# Engineering a nanobody against a Bacillus DUF6908 protein

The target is a DUF6908 domain-containing protein from Bacillus, and the sequence used here may represent just one domain. The binding site lies mostly on β-strands and adjoining loops, where acidic side chains mingle with basic, aromatic and aliphatic ones.

Target sequence: MEFKQFRKILEQIIVKYSGMTLVEFMKTEEKTVKIEKEGFLTFTIEKCVDTLYIGYYREENGDLISDPIFVFQLKNNFWFPVRLEQYIQDTEIGNFDATSKYYYYPKRFKSVKNFASQCSREWKEYYLAR

Starting nanobody: EVQLVESGGGVVQPGGSLRLSCAASGFTFKNAPLYWYRQAAGIERELIASIRHTGSTAYVDSVKGRFTISRDNSENTMYLQMNSLRAEDTGLYYCAAREFTLVPGVDDNYKYWGQGTLVTVSS

Backbone model:
Amino acid sequence: MEFKQFRKILEQIIVKYSGMTLVEFMKTEEKTVKIEKEGFLTFTIEKCVDTLYIGYYREENGDLISDPIFVFQLKNNFWFPVRLEQYIQDTEIGNFDATSKYYYYPKRFKSVKNFASQCSREWKEYYLAR
Amino acid sequence: EVQLVESGGGVVQPGGSLRLSCAASGFTFKNAPLYWYRQAAGIERELIASIRHTGSTAYVDSVKGRFTISRDNSENTMYLQMNSLRAEDTGLYYCAAREFTLVPGVDDNYKYWGQGTLVTVSS
């Protein structure tokens, strides 16, 4: 169960801005890609071991705030949605159980998938358009 | 000046436990991604665990379920709780921090490193 539109757009953004191929990026244990655009918050893509963090941070009173950050676990060439981090709350979308089987919360998954799709369409316009 | 100082290494029997600490200064600790690496003799340093400003953690498979990374932002200290230790866990353990900033043009892929603390798992 993947956010296929989101993944497709984000892979293009990674290739355009990381200085790496997708194969190189997926092999890297740790990498941060930051995309600056005048008038926008810094767009950030972070990979840490098998976890991918995508979105925006803000600073409030010296605190670094995720708003929003989409979190995925990379496994078997799939982007498993795990969490959405937002200023007001974090939403657990899914996770892996003790047998490494993915599970998810259907209503949360549908809601966050819709939001991710909208974000990815905006990001396509911002970061992939000429 | 950024400083990271590891402590808590030692000699322990297989199945035993150790808790490593990393005392940090010279950067905004609460916002920084933090890491534990280890290096066995003759092998390149490997990332084993990470913890983000949000408390979100990631682990390599070889330590999942046995090691726990944590942070205490009030003490500017990161920890690694190591349980069920095995001979292959023997090595030099380093803490690392990445400077994360919203300042445009700063390369956030650079890490600061401690000197390391030795863990030996032997009978």
């Amino acid at each position: 169960m993947e956010f296929k539109q989101f993944r497709k757009i984000l892979e293009q953004i990674i290739v355009k801005y990381s200085g790496m191929t997708l194969v190189e990026f997926m092999k890297t244990e740790e990498k941060t890609v930051k995309i600056e655009k005048e008038g926008f918050l810094t767009f950030t893509i972070e990979k840490c071991v098998d976890t991918l963090y995508i979105g925006y941070y803000r600073e409030e009173n010296g605190d670094l705030i995720s708003d929003p950050i989409f979190v995925f676990q990379l496994k078997n060439n799939f982007w498993f949605p795990v969490r959405l981090e937002q200023y007001i709350q974090d939403t657990e979308i899914g996770n892996f159980d003790a047998t490494s089987k993915y599970y998810y919360y259907p209503k949360r998954f549908k809601s966050v998938k819709n939001f991710a799709s909208q974000c990815s369409r905006e990001w396509k316009e911002y970061y992939l358009a000429r | 000046e950024v400083q990271l100082v590891e402590s808590g290494g030692g000699v322990v029997q297989p199945g035993g436990s150790l808790r490593l600490s990393c005392a940090a200064s010279g950067f905004t600790f609460k916002n920084a991604p933090l890491y534990w690496y280890r290096q066995a003799a003759g092998i390149e340093r490997e990332l084993i665990a990470s913890i983000r400003h949000t408390g979100s953690t990631a682990y390599v498979d070889s330590v999942k379920g046995r090691f726990t990374i944590s942070r205490d932002n009030s003490e500017n200290t990161m920890y690694l709780q190591m349980n069920s230790l095995r001979a292959e866990d023997t090595g030099l353990y380093y803490c690392a921090a990445r400077e994360f900033t919203l300042v445009p043009g700063v390369d956030d892929n650079y890490k600061y490193w401690g000197q390391g603390t030795l863990v030996t798992v032997s009978s």

All structures here are computed, and every effect on binding is judged from those predicted structures rather than measured. Residues are numbered sequentially along each chain, not by an antibody scheme.

The starting nanobody uses all three complementarity-determining regions (CDRs). In CDR1, Lys30 pairs with target Asp63. Arg52 in CDR2 and Arg98 in CDR3 converge on target Glu46, while the binder's His53, Phe100 and Leu102 gather around target Tyr57 and Leu64. Each round modifies the parent sequence, meaning the best design so far, and is compared with it.

## Round 1: L102Y

With L102Y in CDR3, the nanobody is predicted to bind more weakly. Leucine rests against target Tyr57, Arg58, Glu59 and Leu64, whereas tyrosine keeps only Arg58 of these and reaches target Leu41. Binder Ser56 also loses its hydrogen bond to target Arg83. In this background, the larger ring seems to fit the leucine's site poorly. The parent sequence is retained.

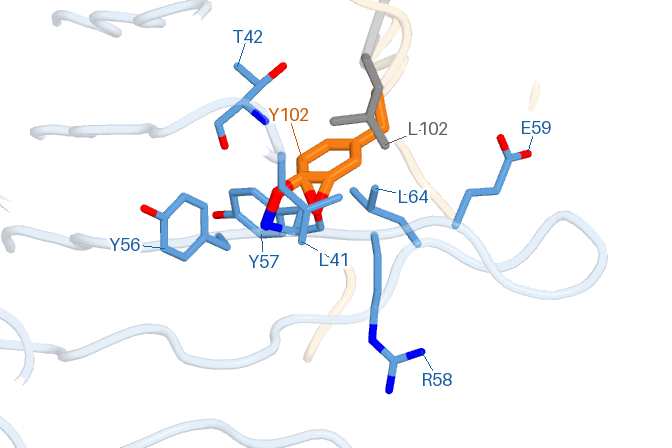
L102Y near target Leu41, Tyr57, Arg58 and Leu64, with the old side chain gray, the new one orange and target residues blue. Each close-up shows one of several predicted models, with close polar atoms joined by dashes; the text follows the consensus of the predictions, so the two can differ.

## Round 2: R52T/P104N

Combining R52T in CDR2 with P104N in CDR3 makes the modelled interface deteriorate sharply. The variant cannot be placed reliably on the target, so only the old contacts offer clues. Binder Arg52 forms a salt bridge with target Glu46, lies against target Tyr53 and hydrogen-bonds to target Tyr57, while binder Pro104 only grazes target Glu36. Losing arginine's reach and charge is the likelier cause, although the substitutions are not separated. Neither is kept.

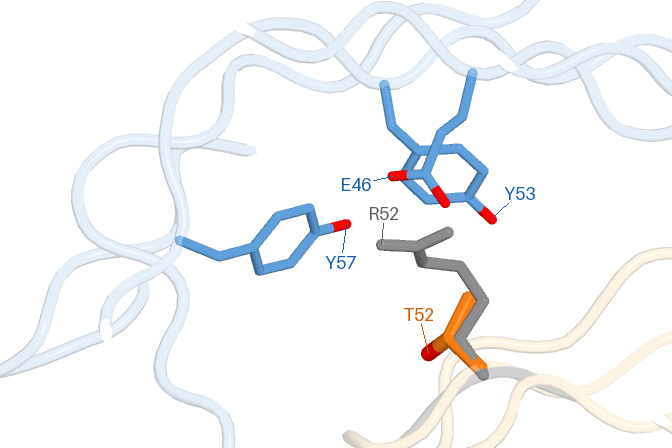
R52T laid onto the parent's pose, beside target Glu46, Tyr53 and Tyr57.

## Round 3: S50D/L102G

The S50D/L102G variant is predicted to bind much more weakly and is set aside, with no dependable binding geometry. Glycine removes the side chain that binder Leu102 lays against target Tyr57 and Leu64, and may loosen CDR3. In CDR2, Ser50 only brushes target Cys48, but aspartate would bring a negative charge toward an acidic surface. Either effect could contribute.

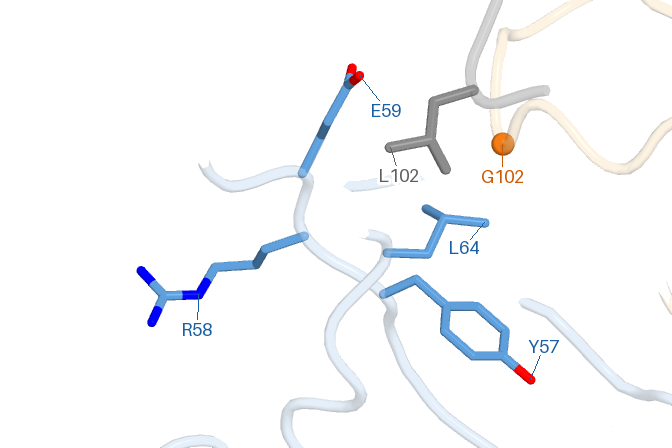
L102G with target Tyr57, Arg58, Glu59 and Leu64.

## Round 4: R98Y/F100R

The CDR3 substitutions R98Y/F100R cause a large deterioration of the modelled interface, leaving the nanobody's placement uncertain. Binder Arg98 ordinarily pairs with target Glu30 and Glu46, and binder Phe100 sits on target Thr44, Tyr57 and Leu64. The variant preserves net charge but moves the cation from an acidic site to a largely nonpolar one, which probably suits neither. The parent sequence stands.

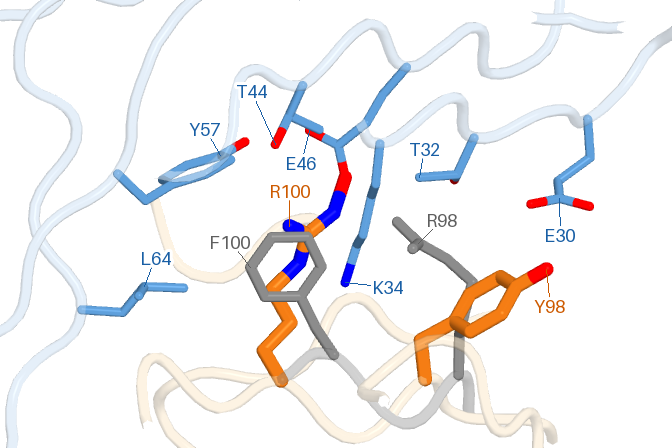
R98Y and F100R among target Glu30, Thr44, Glu46, Tyr57 and Leu64.

## Round 5: Y35V/T54Y

Far weaker binding is predicted for Y35V/T54Y, and both substitutions are dropped. In CDR1, Tyr35 leans on target Glu30 and hydrogen-bonds to it, a bond that valine's side chain cannot make. In CDR2, Thr54 scarcely meets target Ser66 and Glu85, and a tyrosine might crowd them. Without a trustworthy model of the new complex, both explanations remain tentative.

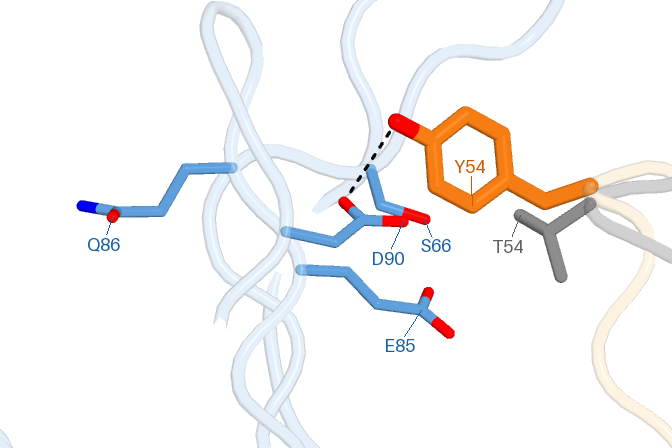
T54Y near target Ser66, Glu85, Gln86 and Asp90.

## Round 6: P33K/D108G

With P33K/D108G, the modelled interface deteriorates severely, and no reliable orientation emerges. Pro33 in CDR1 has no persistent target contact, whereas Asp108 in CDR3 forms a salt bridge with target Lys34. Glycine forfeits that pairing, and a long, charged lysine may be hard to accommodate at binder position 33. The parent sequence is unchanged.

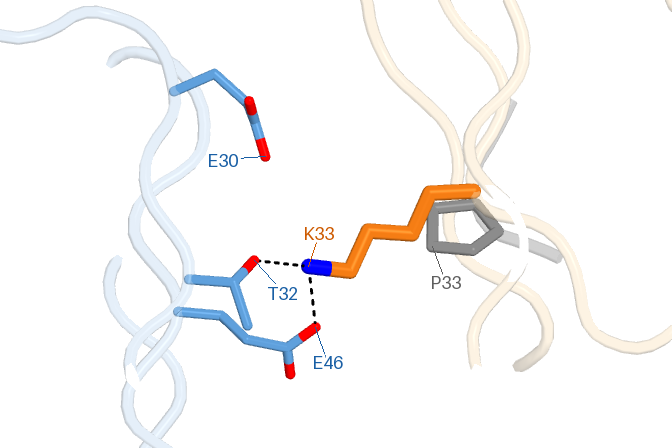
P33K with target Glu30, Thr32 and Glu46.

## Round 7: R52P/S56D

A nanobody carrying R52P/S56D in CDR2 is predicted to bind far more weakly and is discarded. Its placement is too uncertain to assign contacts. Proline cannot replace arginine's salt bridge to target Glu46 and may distort the backbone, while aspartate could upset the hydrogen bonds from binder Ser56 to target Tyr53 and Arg83. Both variants lacking Arg52 fare badly, which suggests that it matters, although each has a second substitution.

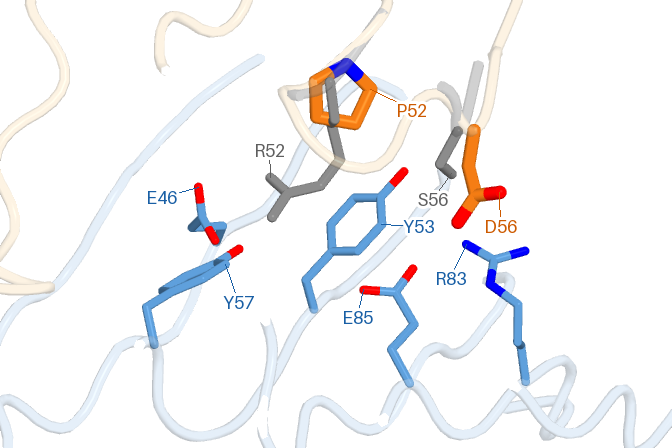
R52P and S56D laid onto the parent's pose, with target Glu46, Tyr53, Tyr57 and Arg83.

## Round 8: H53F/P104A

The modelled interface improves with H53F/P104A. In CDR2, Phe53 keeps histidine's contacts with target Tyr57 and Leu64 and extends to target Ile65. In CDR3, Ala104 settles against target Lys34 and Glu36, and its backbone hydrogen-bonds to the latter.

Nearby, binder Thr101 gains a hydrogen bond to target Lys34, as does the backbone of binder Leu102 to target Thr42. Removing proline frees a backbone amide and may let the loop lie closer, though this round cannot apportion the credit. Both substitutions enter the parent sequence.

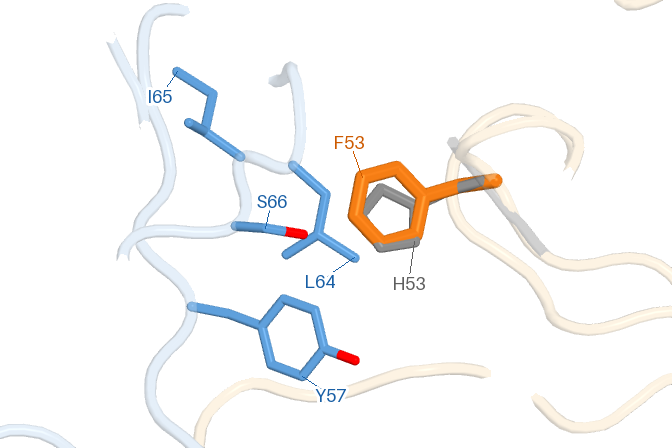
H53F beside target Tyr57, Leu64, Ile65 and Ser66.

## Round 9: F53H/T54S

Predicted binding is about the same after F53H/T54S. The restored histidine exchanges packing against target Ile65 for a hydrogen bond to target Ser66. Binder Ser54 hydrogen-bonds to target Glu85, while binder Arg52 loses a salt bridge to that residue. These gains and losses may roughly cancel, and the parent sequence keeps Phe53 and Thr54.

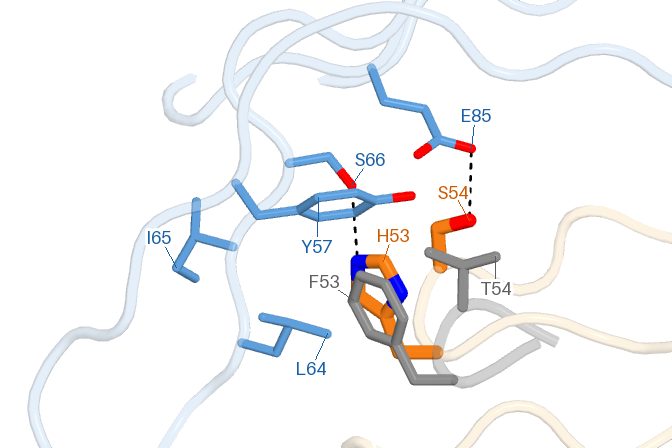
F53H and T54S with target Tyr57, Leu64, Ile65, Ser66 and Glu85.

## Round 10: V103T

V103T, in CDR3, gives a nanobody that is predicted to bind more tightly. The contacts do not explain why, since valine and threonine make the same backbone hydrogen bond to target Lys34. A polar side chain of similar shape may simply suit the surroundings better. Thr103 is carried forward.

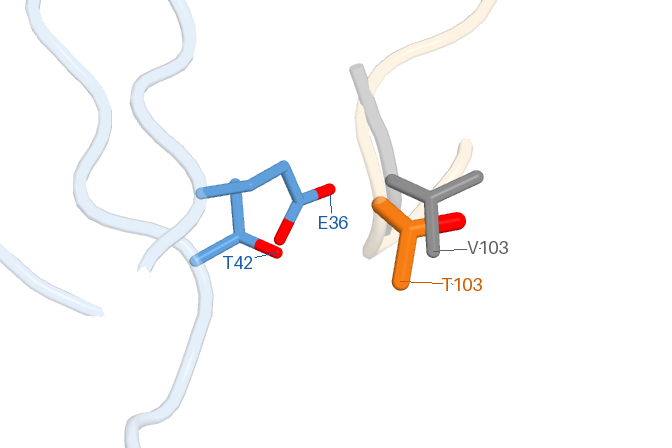
V103T near target Glu36 and Thr42.

## Round 11: L102Y

On the updated parent sequence, L102Y makes the modelled interface deteriorate markedly. Tyrosine lies against target Tyr57, Arg58, Glu59 and Leu64 and hydrogen-bonds to Glu59, but the backbone bond to target Thr42 disappears. Target Lys34 also loses a hydrogen bond from binder Thr101 and its packing with binder Ala104. The ring appears to gain contacts at the expense of the surrounding loop, so leucine stays.

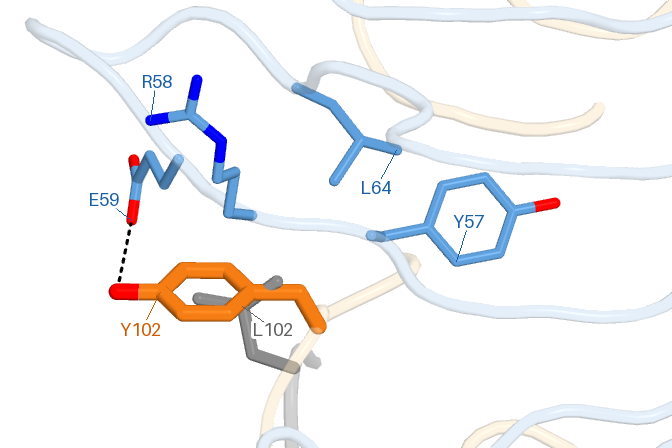
L102Y with target Tyr57, Arg58, Glu59 and Leu64.

## Round 12: P33F/L102Y

The P33F/L102Y variant is predicted to bind more tightly and becomes the parent sequence. Where proline made no lasting contact, binder Phe33 now rests on target Tyr57 and Leu64. Binder Tyr102 leaves that patch, preserves the backbone bond to target Thr42 and hydrogen-bonds to the backbone of target Glu59. Elsewhere, binder Arg52 regains its salt bridge with target Glu46, while binder Arg98 loses its bridge to target Glu30.

Only P33F separates this variant from that of round 11, so it accounts for the reversal when tyrosine is present. Plausibly, Phe33 covers the hydrophobic patch and lets Tyr102 adopt a position that suits CDR3.

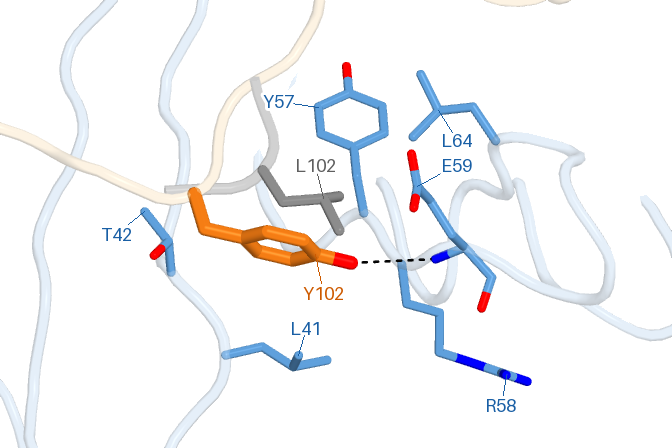
L102Y among target Thr42, Tyr57, Glu59 and Leu64.

## Round 13: Y102L/N109D

Y102L/N109D, both in CDR3, is predicted to bind much more weakly. Leucine returns to target Tyr57 and Leu64, and binder Phe33 shifts from them to target Glu46, suggesting competition for the patch. Meanwhile, binder Asn109 had hydrogen-bonded to target Glu30 and the backbone of target Thr32, whereas aspartate finds no steady partner. Either substitution could be responsible, and neither is adopted.

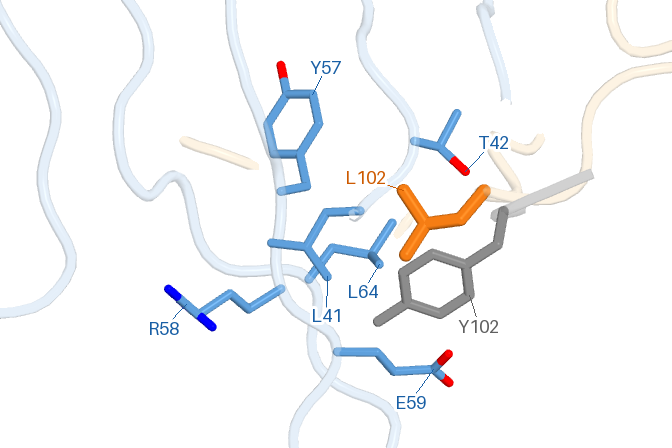
Y102L beside target Thr42, Tyr57, Glu59 and Leu64.

## Round 14: F53H

F53H alone leaves the modelled interface essentially unchanged in quality. Histidine again holds target Tyr57 and Leu64, trading target Ile65 for a hydrogen bond to target Ser66. Either ring therefore seems adequate, hinting that P104A drove the gain in round 8, although the background has since changed. Phe53 remains in the parent sequence.

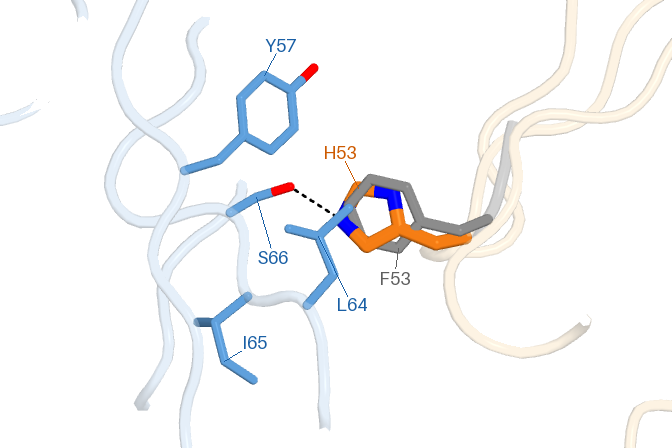
F53H with target Tyr57, Leu64, Ile65 and Ser66.

## Round 15: D108N/N109D

With D108N/N109D, the modelled interface improves, and both substitutions are kept. The pair moves a negative charge one residue along CDR3. Binder Asp108 had rested against target Thr32 and Lys34, and its replacement hydrogen-bonds to that lysine. Binder Asp109 gives up asparagine's bonds to target Glu30 and Thr32 for a salt bridge with the same lysine.

Binder Arg98 also recovers its pairing with target Glu30, although Tyr102 loses its bond to target Glu59. The contrast with round 13 suggests that Asp109 depends on context, perhaps needing a neutral neighbor, Tyr102, or both.

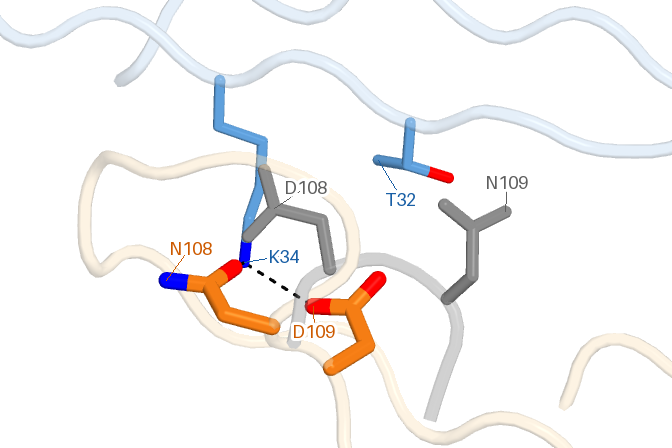
D108N and N109D near target Thr32 and Lys34, with the old binder laid onto the new pose.

## The resulting design: P33F/H53F/L102Y/V103T/P104A/D108N/N109D

The best design is that of round 15. It is predicted to bind far more tightly than the starting nanobody, and its interface is modelled with confidence.

Final sequence: EVQLVESGGGVVQPGGSLRLSCAASGFTFKNAFLYWYRQAAGIERELIASIRFTGSTAYVDSVKGRFTISRDNSENTMYLQMNSLRAEDTGLYYCAAREFTYTAGVDNDYKYWGQGTLVTVSS

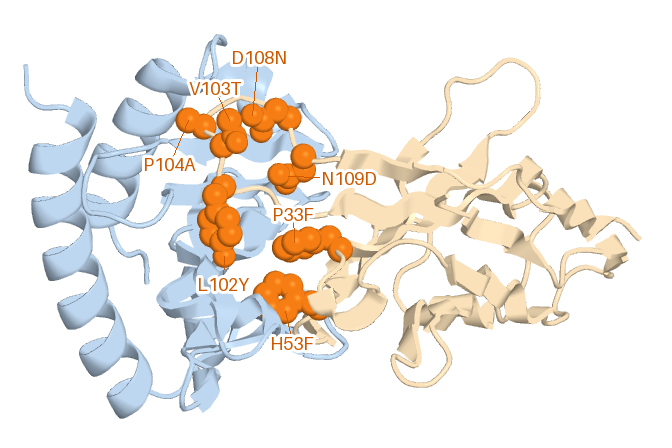
The whole final complex, with the target pale blue, the binder pale orange and side chains that differ from the start as orange spheres.

## What this target wants from a binder

The predictions favor aromatic cover for target Tyr57 and Leu64, supplied by binder Phe33, Phe100 and either phenylalanine or histidine at position 53. They also favor complementary charges around that patch. Binder Arg52, Arg98 and Lys111 serve target Glu46 and Glu30, supported by a hydrogen bond from binder Tyr35, and binder Lys30 meets target Asp63.

Along CDR3, the preferred designs make backbone hydrogen bonds to target Lys34 and Thr42, with threonine at binder position 103 and a small alanine at 104. Binder Asn108 and Asp109 together offer target Lys34 a neutral and a charged partner.

The predictions argue against stripping out the binder's interface arginines, putting charge on the hydrophobic patch or reducing contact residues to glycine, although that evidence comes from paired substitutions. They also discourage judging a bulky residue in isolation: tyrosine at binder position 102 is favored here only alongside Phe33.